# Changes to an antibody Fv against a Microvirga DUF6894 protein

The target, a DUF6894 domain-containing protein from Microvirga (possibly one domain of it): MPRLFFHVRFDHHSRSRDELGLDFPDVETACAEAVRAAKDLRDEFVAQGQNLRDYVIEVENVSGELVFRLPFSELFDA

The starting antibody Fv: VH: EVQLQQSGPVLVKPGASVKISCKASGYLFKLKFQHWVRQSNGKSLEWIGRIFPQNGETSYKHNFKDKASLTVDKSSSTAYMELHSLTSEDSAVYYCARSLIRYWGQGTTLTVSS VL: QAVVTQESALTTSPGETVTLTCRSSTGTFATGNYVNWVQEKPDHLFTGLIAGTSKPLPGVPARFSGSLIGDKAALTITGAQTEDEAIYFCALAGEDMHVFGGGTKLTVL

Backbone model:
Amino acid sequence: MPRLFFHVRFDHHSRSRDELGLDFPDVETACAEAVRAAKDLRDEFVAQGQNLRDYVIEVENVSGELVFRLPFSELFDA
Amino acid sequence: EVQLQQSGPVLVKPGASVKISCKASGYLFKLKFQHWVRQSNGKSLEWIGRIFPQNGETSYKHNFKDKASLTVDKSSSTAYMELHSLTSEDSAVYYCARSLIRYWGQGTTLTVSS
Amino acid sequence: QAVVTQESALTTSPGETVTLTCRSSTGTFATGNYVNWVQEKPDHLFTGLIAGTSKPLPGVPARFSGSLIGDKAALTITGAQTEDEAIYFCALAGEDMHVFGGGTKLTVL
Repeated sequence: MPRLFFHVRFDHHSRSRDELGLDFPDVETACAEAVRAAKDLRDEFVAQGQNLRDYVIEVENVSGELVFRLPFSELFDA
Repeated sequence: EVQLQQSGPVLVKPGASVKISCKASGYLFKLKFQHWVRQSNGKSLEWIGRIFPQNGETSYKHNFKDKASLTVDKSSSTAYMELHSLTSEDSAVYYCARSLIRYWGQGTTLTVSS
Repeated sequence: QAVVTQESALTTSPGETVTLTCRSSTGTFATGNYVNWVQEKPDHLFTGLIAGTSKPLPGVPARFSGSLIGDKAALTITGAQTEDEAIYFCALAGEDMHVFGGGTKLTVL
């Protein structure tokens, strides 16, 4: 079961780091859950009237290798 | 499927503090804002504040800044709200909500009575 | 602090179109403001319907829509159903602040 780390980047200089990580059955399941979390965050930020253009979810493995990157700009249906 | 399970009803005396819990099901609790809202009898809903669990950042409505303290335990997927210096005016049903407007807990009734 | 006002009660019939409104004392709804709509069914069952004034949340029936009409936010139910009988709250959204209206009790007869 891979352990994966779900970081959220709010701008070029900082990100909210996932220090604990989570174990998933596989990377595909983790990516699906990342998409679900991003859609929830999108709806939250829309409700708050926030601009999400620069926000990104970055999923890393235990080696710090980026396995999935999801820019919030790719989630808008506008 | 997302569920938010809140702790049970609380009866306390004026001046006490209380801590209400909200356990979330599912993955990725740490990436989901936890909001707190109350509904007083005869009043509309009042937003209290929110916390982003991954970094612990909080925002409070001004009138709740000294009343409420929001925390999380990421390992147990549980959000907490501590309410301080309670008065009868704080008697209400308190809700946690994830994604603010979509997923709400069942509510926790707080009664402050002498 | 803004005061958000809603109709206290409205009555409609199955199949009819009904519009609920939400007014702010500041008038901020008319200039790109963000309004959220939440449904309360019996036994404190809260569900979000509309975010950001007009965006239906996932899983919300297509009959629900949100818009601005003049200085008011509006929730429209096109073809109301008996299960839509509920209390509907609007909330004025700010970056870190939400102000709820008093709720509209919708009766479907």

Numbering runs sequentially along each chain, without an antibody scheme. Binder residues are marked heavy or light, and unmarked residues belong to the target. Every structure and outcome here is computed, with nothing measured in a lab.

The site combines a helical stretch from E33 to Q48 with nearby strand and loop residues. At the start, CDR-H1 supplies much of the nonpolar contact: heavy L28 lies against F6, E33 and A37, heavy L31 against V8 and A37, and heavy F33 against L41, E44 and F45. Heavy K30 and heavy K32 form salt bridges with D18 and D40, respectively. Heavy Q54 hydrogen bonds to the strand backbone, while light Y34 and light N36 meet the end of the helix.

Each step modifies the working design, the best one found so far.

## Step 1: heavy R50N/N55D

Heavy R50N/N55D is predicted to bind more weakly than the starting design and is dropped. The long arginine at heavy 50 hydrogen bonds to Q48, which asparagine hardly reaches. Heavy D55 gains a salt bridge with the target's R53, but heavy Q54 loses its bond to the F6 backbone and heavy H35 its packing against E44. The new charge pair apparently cannot offset these losses.

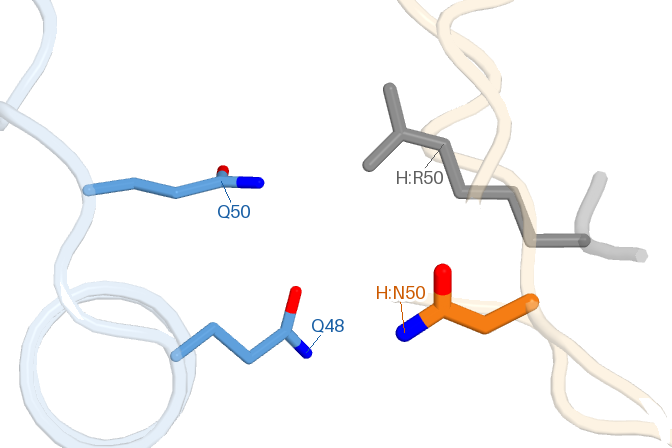
Heavy R50N near Q48 and Q50, with the old side chain gray, the new one orange and target residues blue. Here and below, any dashes link polar atoms that lie close in one sampled model; the discussion ignores those that don't recur across predictions.

## Step 2: heavy Q54R/N55Y/L100K and light G94V

Heavy Q54R/N55Y/L100K with light G94V scores far below the working design. Beforehand, heavy Q54 bonds to the backbone of F6 and S16, and the heavy L100 backbone bonds to E44. The other two positions only brush the target. Larger side chains may crowd the site, but the variant cannot be placed reliably enough to tell.

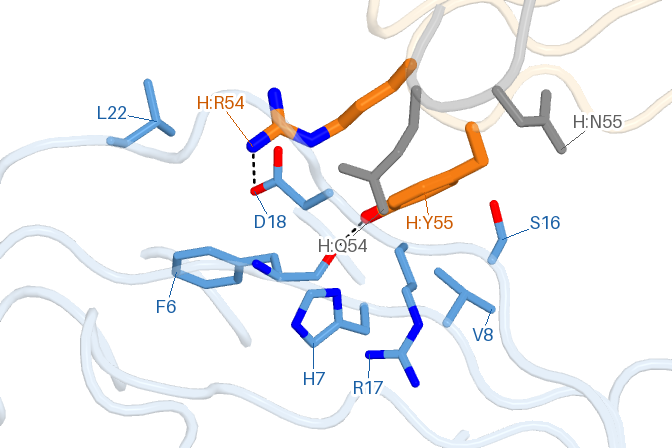
Heavy Q54R/N55Y with target residues including F6, S16 and D18.

## Step 3: heavy Q54N/S99G

The predicted effect of heavy Q54N/S99G is negative. Asparagine keeps glutamine's amide but is one carbon shorter, so it may fail to span the F6 and S16 backbones. Heavy S99 only grazes D40 and E44 before the change. With no dependable structure for the variant, the argument about reach remains an inference.

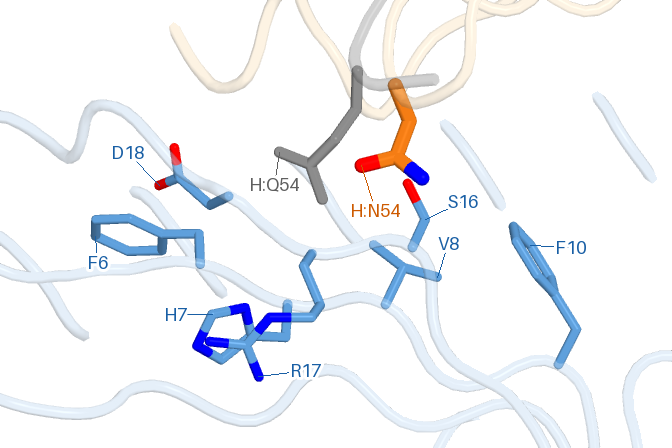
Heavy Q54N near F6, S16 and D18, with the variant laid onto the earlier design's pose.

## Step 4: heavy L28Y/Y103F and light Y34R/G94L

Combining heavy L28Y/Y103F with light Y34R/G94L gives a much poorer predicted binder, whose position on the target is uncertain. Tyrosine may be too bulky for the space heavy L28 fills among F6, E33 and A37. The light chain also trades a ring resting on G49 for a charged side chain. No single change can be blamed.

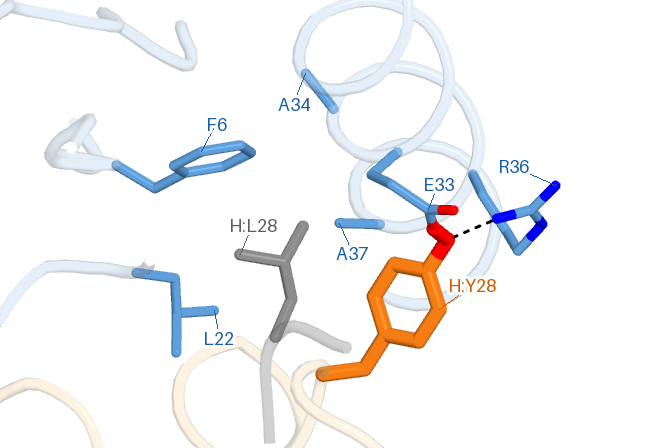
Heavy L28Y among F6, L22, E33 and A37.

## Step 5: light H98N

Light H98N is predicted to bind more tightly and enters the working design. The histidine, in CDR-L3, only skims A47 and Q48, and asparagine makes no lasting contact, so local contacts do not explain the gain. The benefit may be indirect: heavy R98 now forms a salt bridge with D40 and heavy K74 rests against L20, although heavy F52 loses its packing with F10.

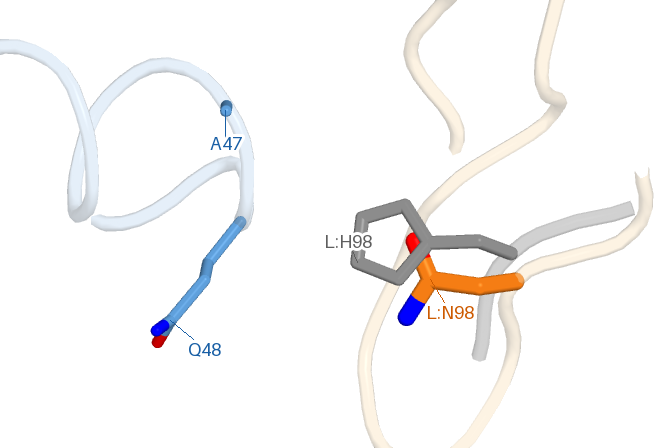
Light H98N beside A47 and Q48.

## Step 6: heavy F33M/R50T/N55S and light K55N

With heavy F33M/R50T/N55S and light K55N, the Fv is predicted to bind far worse. The changes remove the heavy F33 ring from the helix, shorten the side chain lying against Q48, and take away the light K55 charge that pairs with D43 and D77. Any of these could matter, and no trustworthy complex emerges to distinguish them.

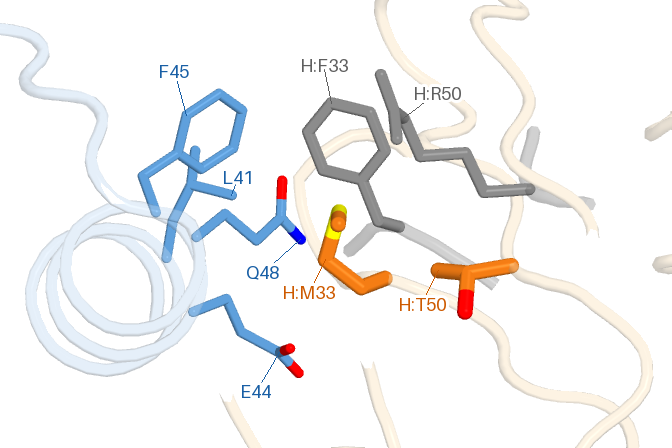
Heavy F33M/R50T with L41, E44, F45 and Q48.

## Step 7: heavy S99L

Heavy S99L scores below the working design. In that design, this CDR-H3 serine hydrogen bonds to E44. Leucine has no hydroxyl and instead sets a nonpolar group against charged D40. Heavy L28 also loses its packing with A37, heavy Q54 its packing with D18, and heavy K30 its bond to the G21 backbone, suggesting that bulk here disturbs the neighboring loops.

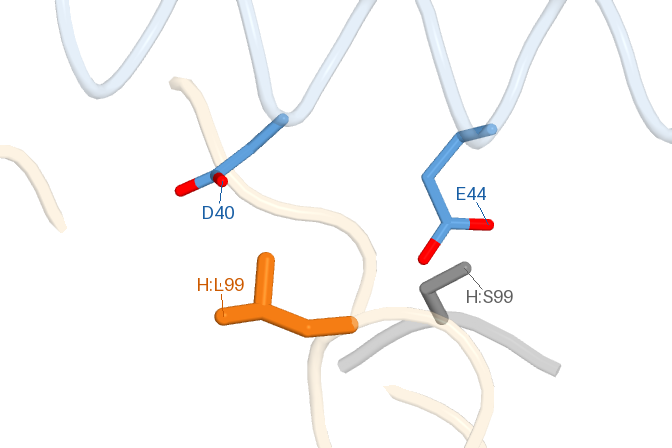
Heavy S99L next to D40 and E44.

## Step 8: heavy F33T

On its own, heavy F33T has a strongly negative predicted effect. Phenylalanine covers L41, E44 and F45, a largely hydrophobic patch on the helix. Threonine is small and partly polar, and probably leaves that patch poorly covered. The new contacts cannot be modelled with confidence, but the loss traces to this one position.

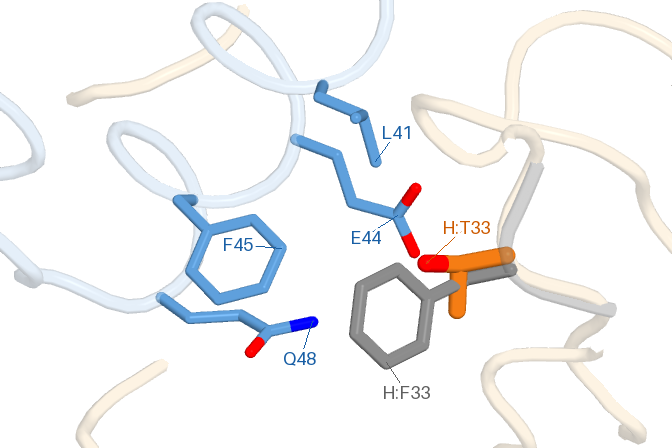
Heavy F33T with L41, E44, F45 and Q48.

## Step 9: heavy L100I and light G52D

Heavy L100I plus light G52D is predicted to bind much more weakly. Both original contacts are marginal in the working design, heavy L100 with E44 and light G52 with V46 and A47, and they do not explain so large a drop. An added carboxylate may be unwelcome near this acidic helix, though the variant has no reliable placement to support that idea.

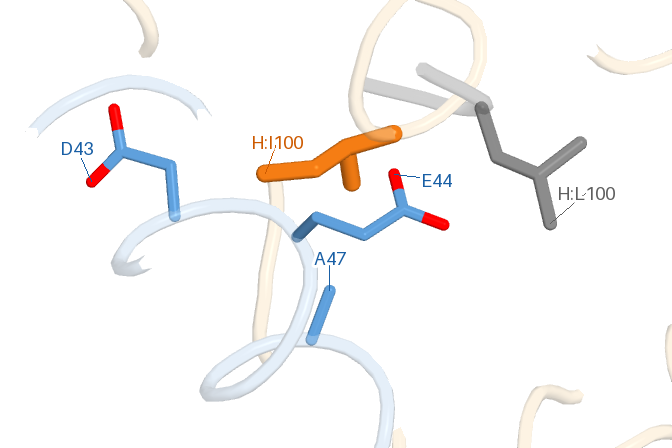
Heavy L100I near D43, E44 and A47.

## Step 10: heavy Y27N/F33L/F52L/L100F

Heavy Y27N/F33L/F52L/L100F scores far below the working design. Heavy L33 keeps phenylalanine's partners, heavy L52 meets L41, and heavy F100 spreads over D40, D43 and E44. However, heavy N27 gives up tyrosine's packing against L22, F24 and E33. The Fv also shifts, parting heavy L28 from A37, heavy K30 from G21 and heavy Q54 from D18. Added contact along the helix seems to come at the expense of the fit elsewhere.

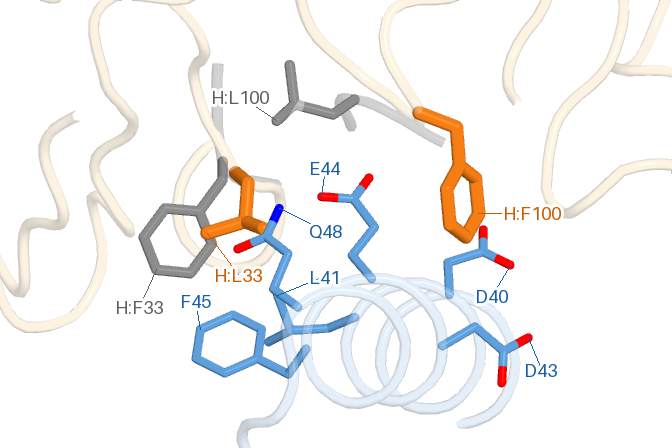
Heavy F33L/L100F with D40, L41, D43, E44 and F45.

## Step 11: heavy L28I and light P58I

Heavy L28I together with light P58I makes a far poorer predicted binder. Heavy I28 holds F6 and E33 but not A37, and light I58 loses proline's faint contact with D43 and D77. The heavy K30 bond to G21 and heavy K74 packing against L20 also disappear. Replacing a rigid proline could alter CDR-L2, but this pairing cannot separate the two effects.

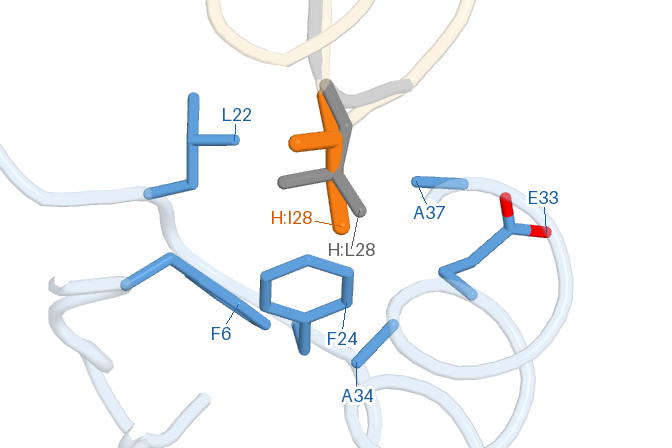
Heavy L28I among F6, L22, E33 and A37.

## Step 12: heavy Y27V/L28K/R102H and light Y34I

For heavy Y27V/L28K/R102H with light Y34I, the predicted effect is negative. Heavy K28 trades leucine's packing for a salt bridge with D40, while the bridges from heavy R102 and heavy R98 to that aspartate vanish. One lysine may be a poor substitute for both arginines. Heavy V27 lies against F6, L22 and F24, and light I34 touches A47 as well as G49, without rescuing the combination.

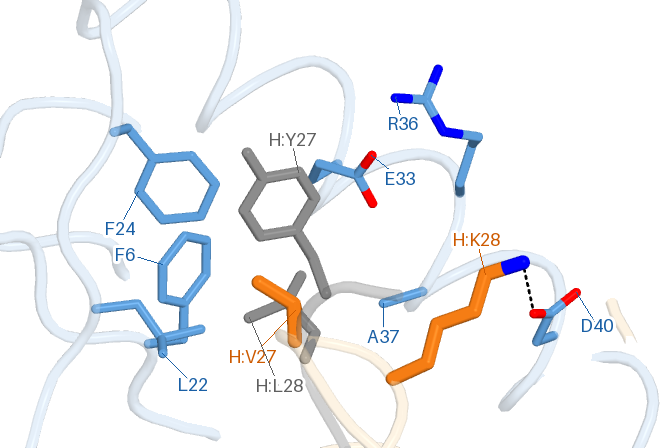
Heavy Y27V/L28K with F6, L22, F24, E33 and D40.

## Step 13: light G52R

Light G52R is predicted to bind worse. Glycine sits just within reach of V46 and A47, whereas arginine finds no stable partner despite the acidic helix. Heavy R50 gains a salt bridge with E44, but heavy R98 loses its bridge with D40, and packing against A37 and L20 is reduced. Alongside step 9, this suggests that light 52 may lack room for a side chain of either charge.

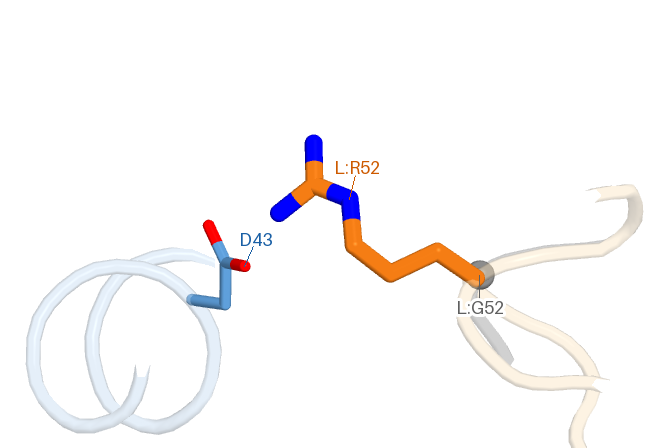
Light G52R and D43, with the old binder laid onto the new pose.

## Step 14: heavy R50L and light A51M/K55Q/L57R

Heavy R50L with light A51M/K55Q/L57R is a poorer predicted binder. Before the changes, light A51 sits against A47, light K55 pairs with D43 and D77, and light L57 leans on D43. None of their replacements keeps a steady contact, and heavy L50 scarcely meets Q48. Removing the like charges of light K55 and R42 from each other's vicinity apparently does not repay these losses.

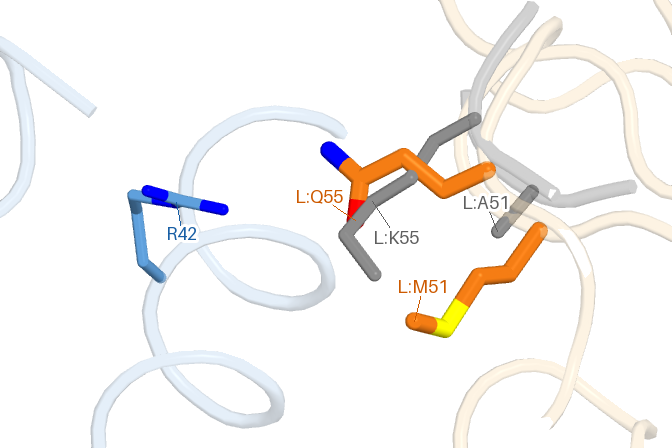
Light A51M/K55Q and R42, with the old binder laid onto the new pose.

## Step 15: heavy K32Q/Q54H/S99G and light E95K

Heavy K32Q/Q54H/S99G with light E95K scores above the working design, and all four changes are carried forward. Heavy H54 preserves glutamine's hydrogen bonds to F6 and S16, while its ring adds packing against H7, V8 and S16. Heavy Q32 bonds to the A37 backbone, replacing a lysine that by now has no steady contact. Light K95 forms a backbone-to-backbone bond with Q48, which glutamate only grazes.

The heavy G26 backbone also gains a bond to R36. In exchange, heavy G99 gives up serine's bond to E44, and heavy Y27 its packing with F24 and E33. The credit belongs to the set as a whole.

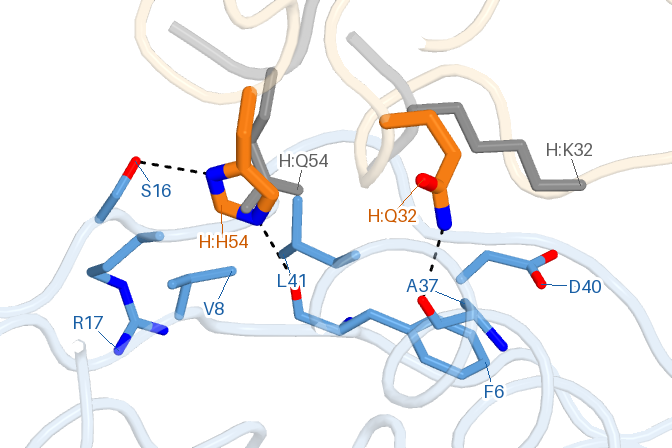
Heavy K32Q/Q54H with F6, V8, S16, R17 and A37.

## Step 16: heavy H54N

Heavy H54N is predicted to bind far more weakly, so histidine stays. Asparagine still hydrogen bonds to S16 but loses the F6 backbone bond and the ring's broad packing. Farther away, heavy G26 lets go of R36 and heavy R98 of D40. This isolated change supports the reading of step 3: heavy 54 seems to need enough reach to engage both strands.

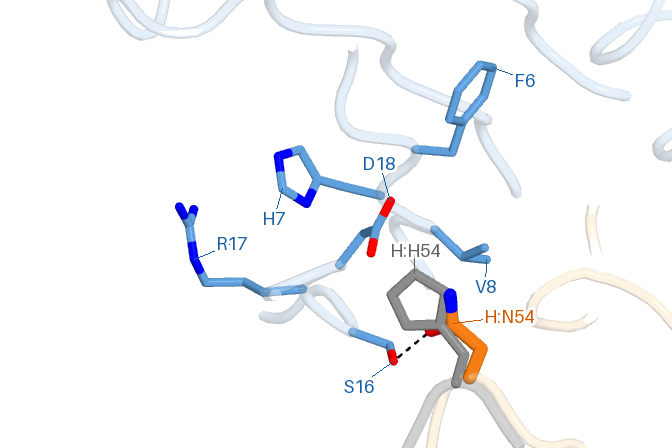
Heavy H54N beside F6, H7, V8, S16, R17 and D18.

## Step 17: heavy L28I and light Y34V

Heavy L28I together with light Y34V makes a better predicted binder, and both changes are kept. Heavy I28 retains F6 and E33 and exchanges A37 for L22. Light V34 contacts both A47 and G49, where tyrosine rests only on G49, and light K95 gains packing against Q50.

A compact branched side chain may suit the end of the helix, as isoleucine makes the same contacts in step 12. Heavy L28I also appears in the much weaker prediction of step 11, with a different partner and background, so its own contribution is unresolved.

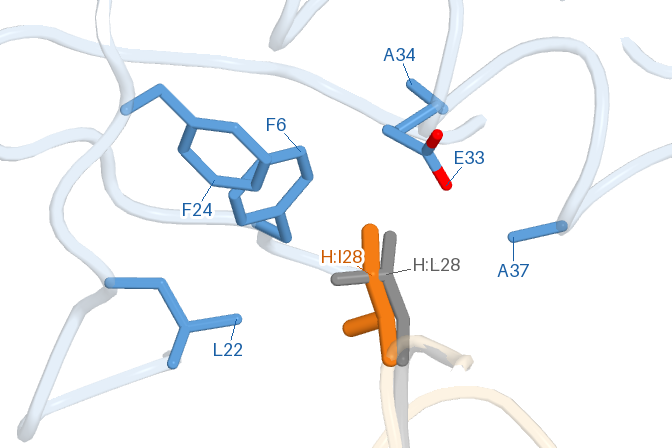
Heavy L28I with F6, L22, F24, E33 and A37.

## The final design

The best design is that of step 17, which carries heavy L28I/K32Q/Q54H/S99G and light Y34V/E95K/H98N. It is predicted to bind far better than the start, and its interface is modelled with confidence.

Its sequence: VH: EVQLQQSGPVLVKPGASVKISCKASGYIFKLQFQHWVRQSNGKSLEWIGRIFPHNGETSYKHNFKDKASLTVDKSSSTAYMELHSLTSEDSAVYYCARGLIRYWGQGTTLTVSS VL: QAVVTQESALTTSPGETVTLTCRSSTGTFATGNVVNWVQEKPDHLFTGLIAGTSKPLPGVPARFSGSLIGDKAALTITGAQTEDEAIYFCALAGKDMNVFGGGTKLTVL

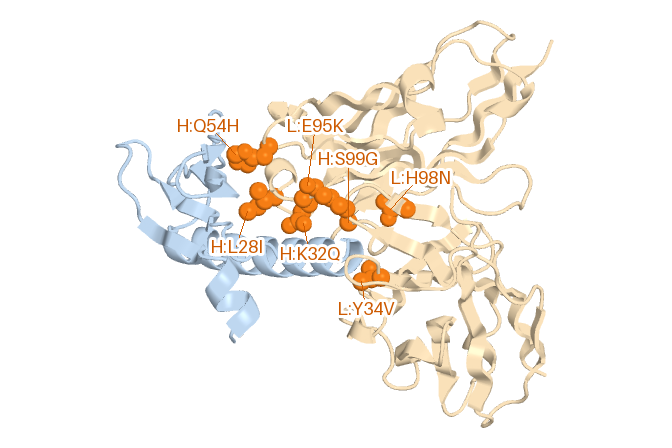
The whole final complex, with the target pale blue, the binder pale orange and side chains that differ from the start as orange spheres.

## What this target wants from a binder

The clearest preferences come from single changes. The predictions favor a large hydrophobic side chain, here phenylalanine, at heavy 33 over L41 and F45. At heavy 54 they favor one that hydrogen bonds to both F6 and S16, as histidine and glutamine do. They also prefer asparagine to histidine at light 98, probably for indirect reasons.

The best-scoring models place aliphatic residues at heavy 28 and heavy 31 around F6, and a compact nonpolar residue at light 34 by A47. They meet the target's acids with positive charge: heavy K30 at D18, heavy R98 and heavy R102 at D40, and light K55 at D43. Heavy Q32, heavy H35 and light N36 add hydrogen bonds along the helix. These features rest on modelled contacts or grouped changes, so they are less certain.

The predictions disfavor threonine at heavy 33, asparagine at heavy 54, and bulky residues at heavy 99 or light 52. They also argue against gaining a salt bridge or a patch of packing at the cost of established contacts elsewhere.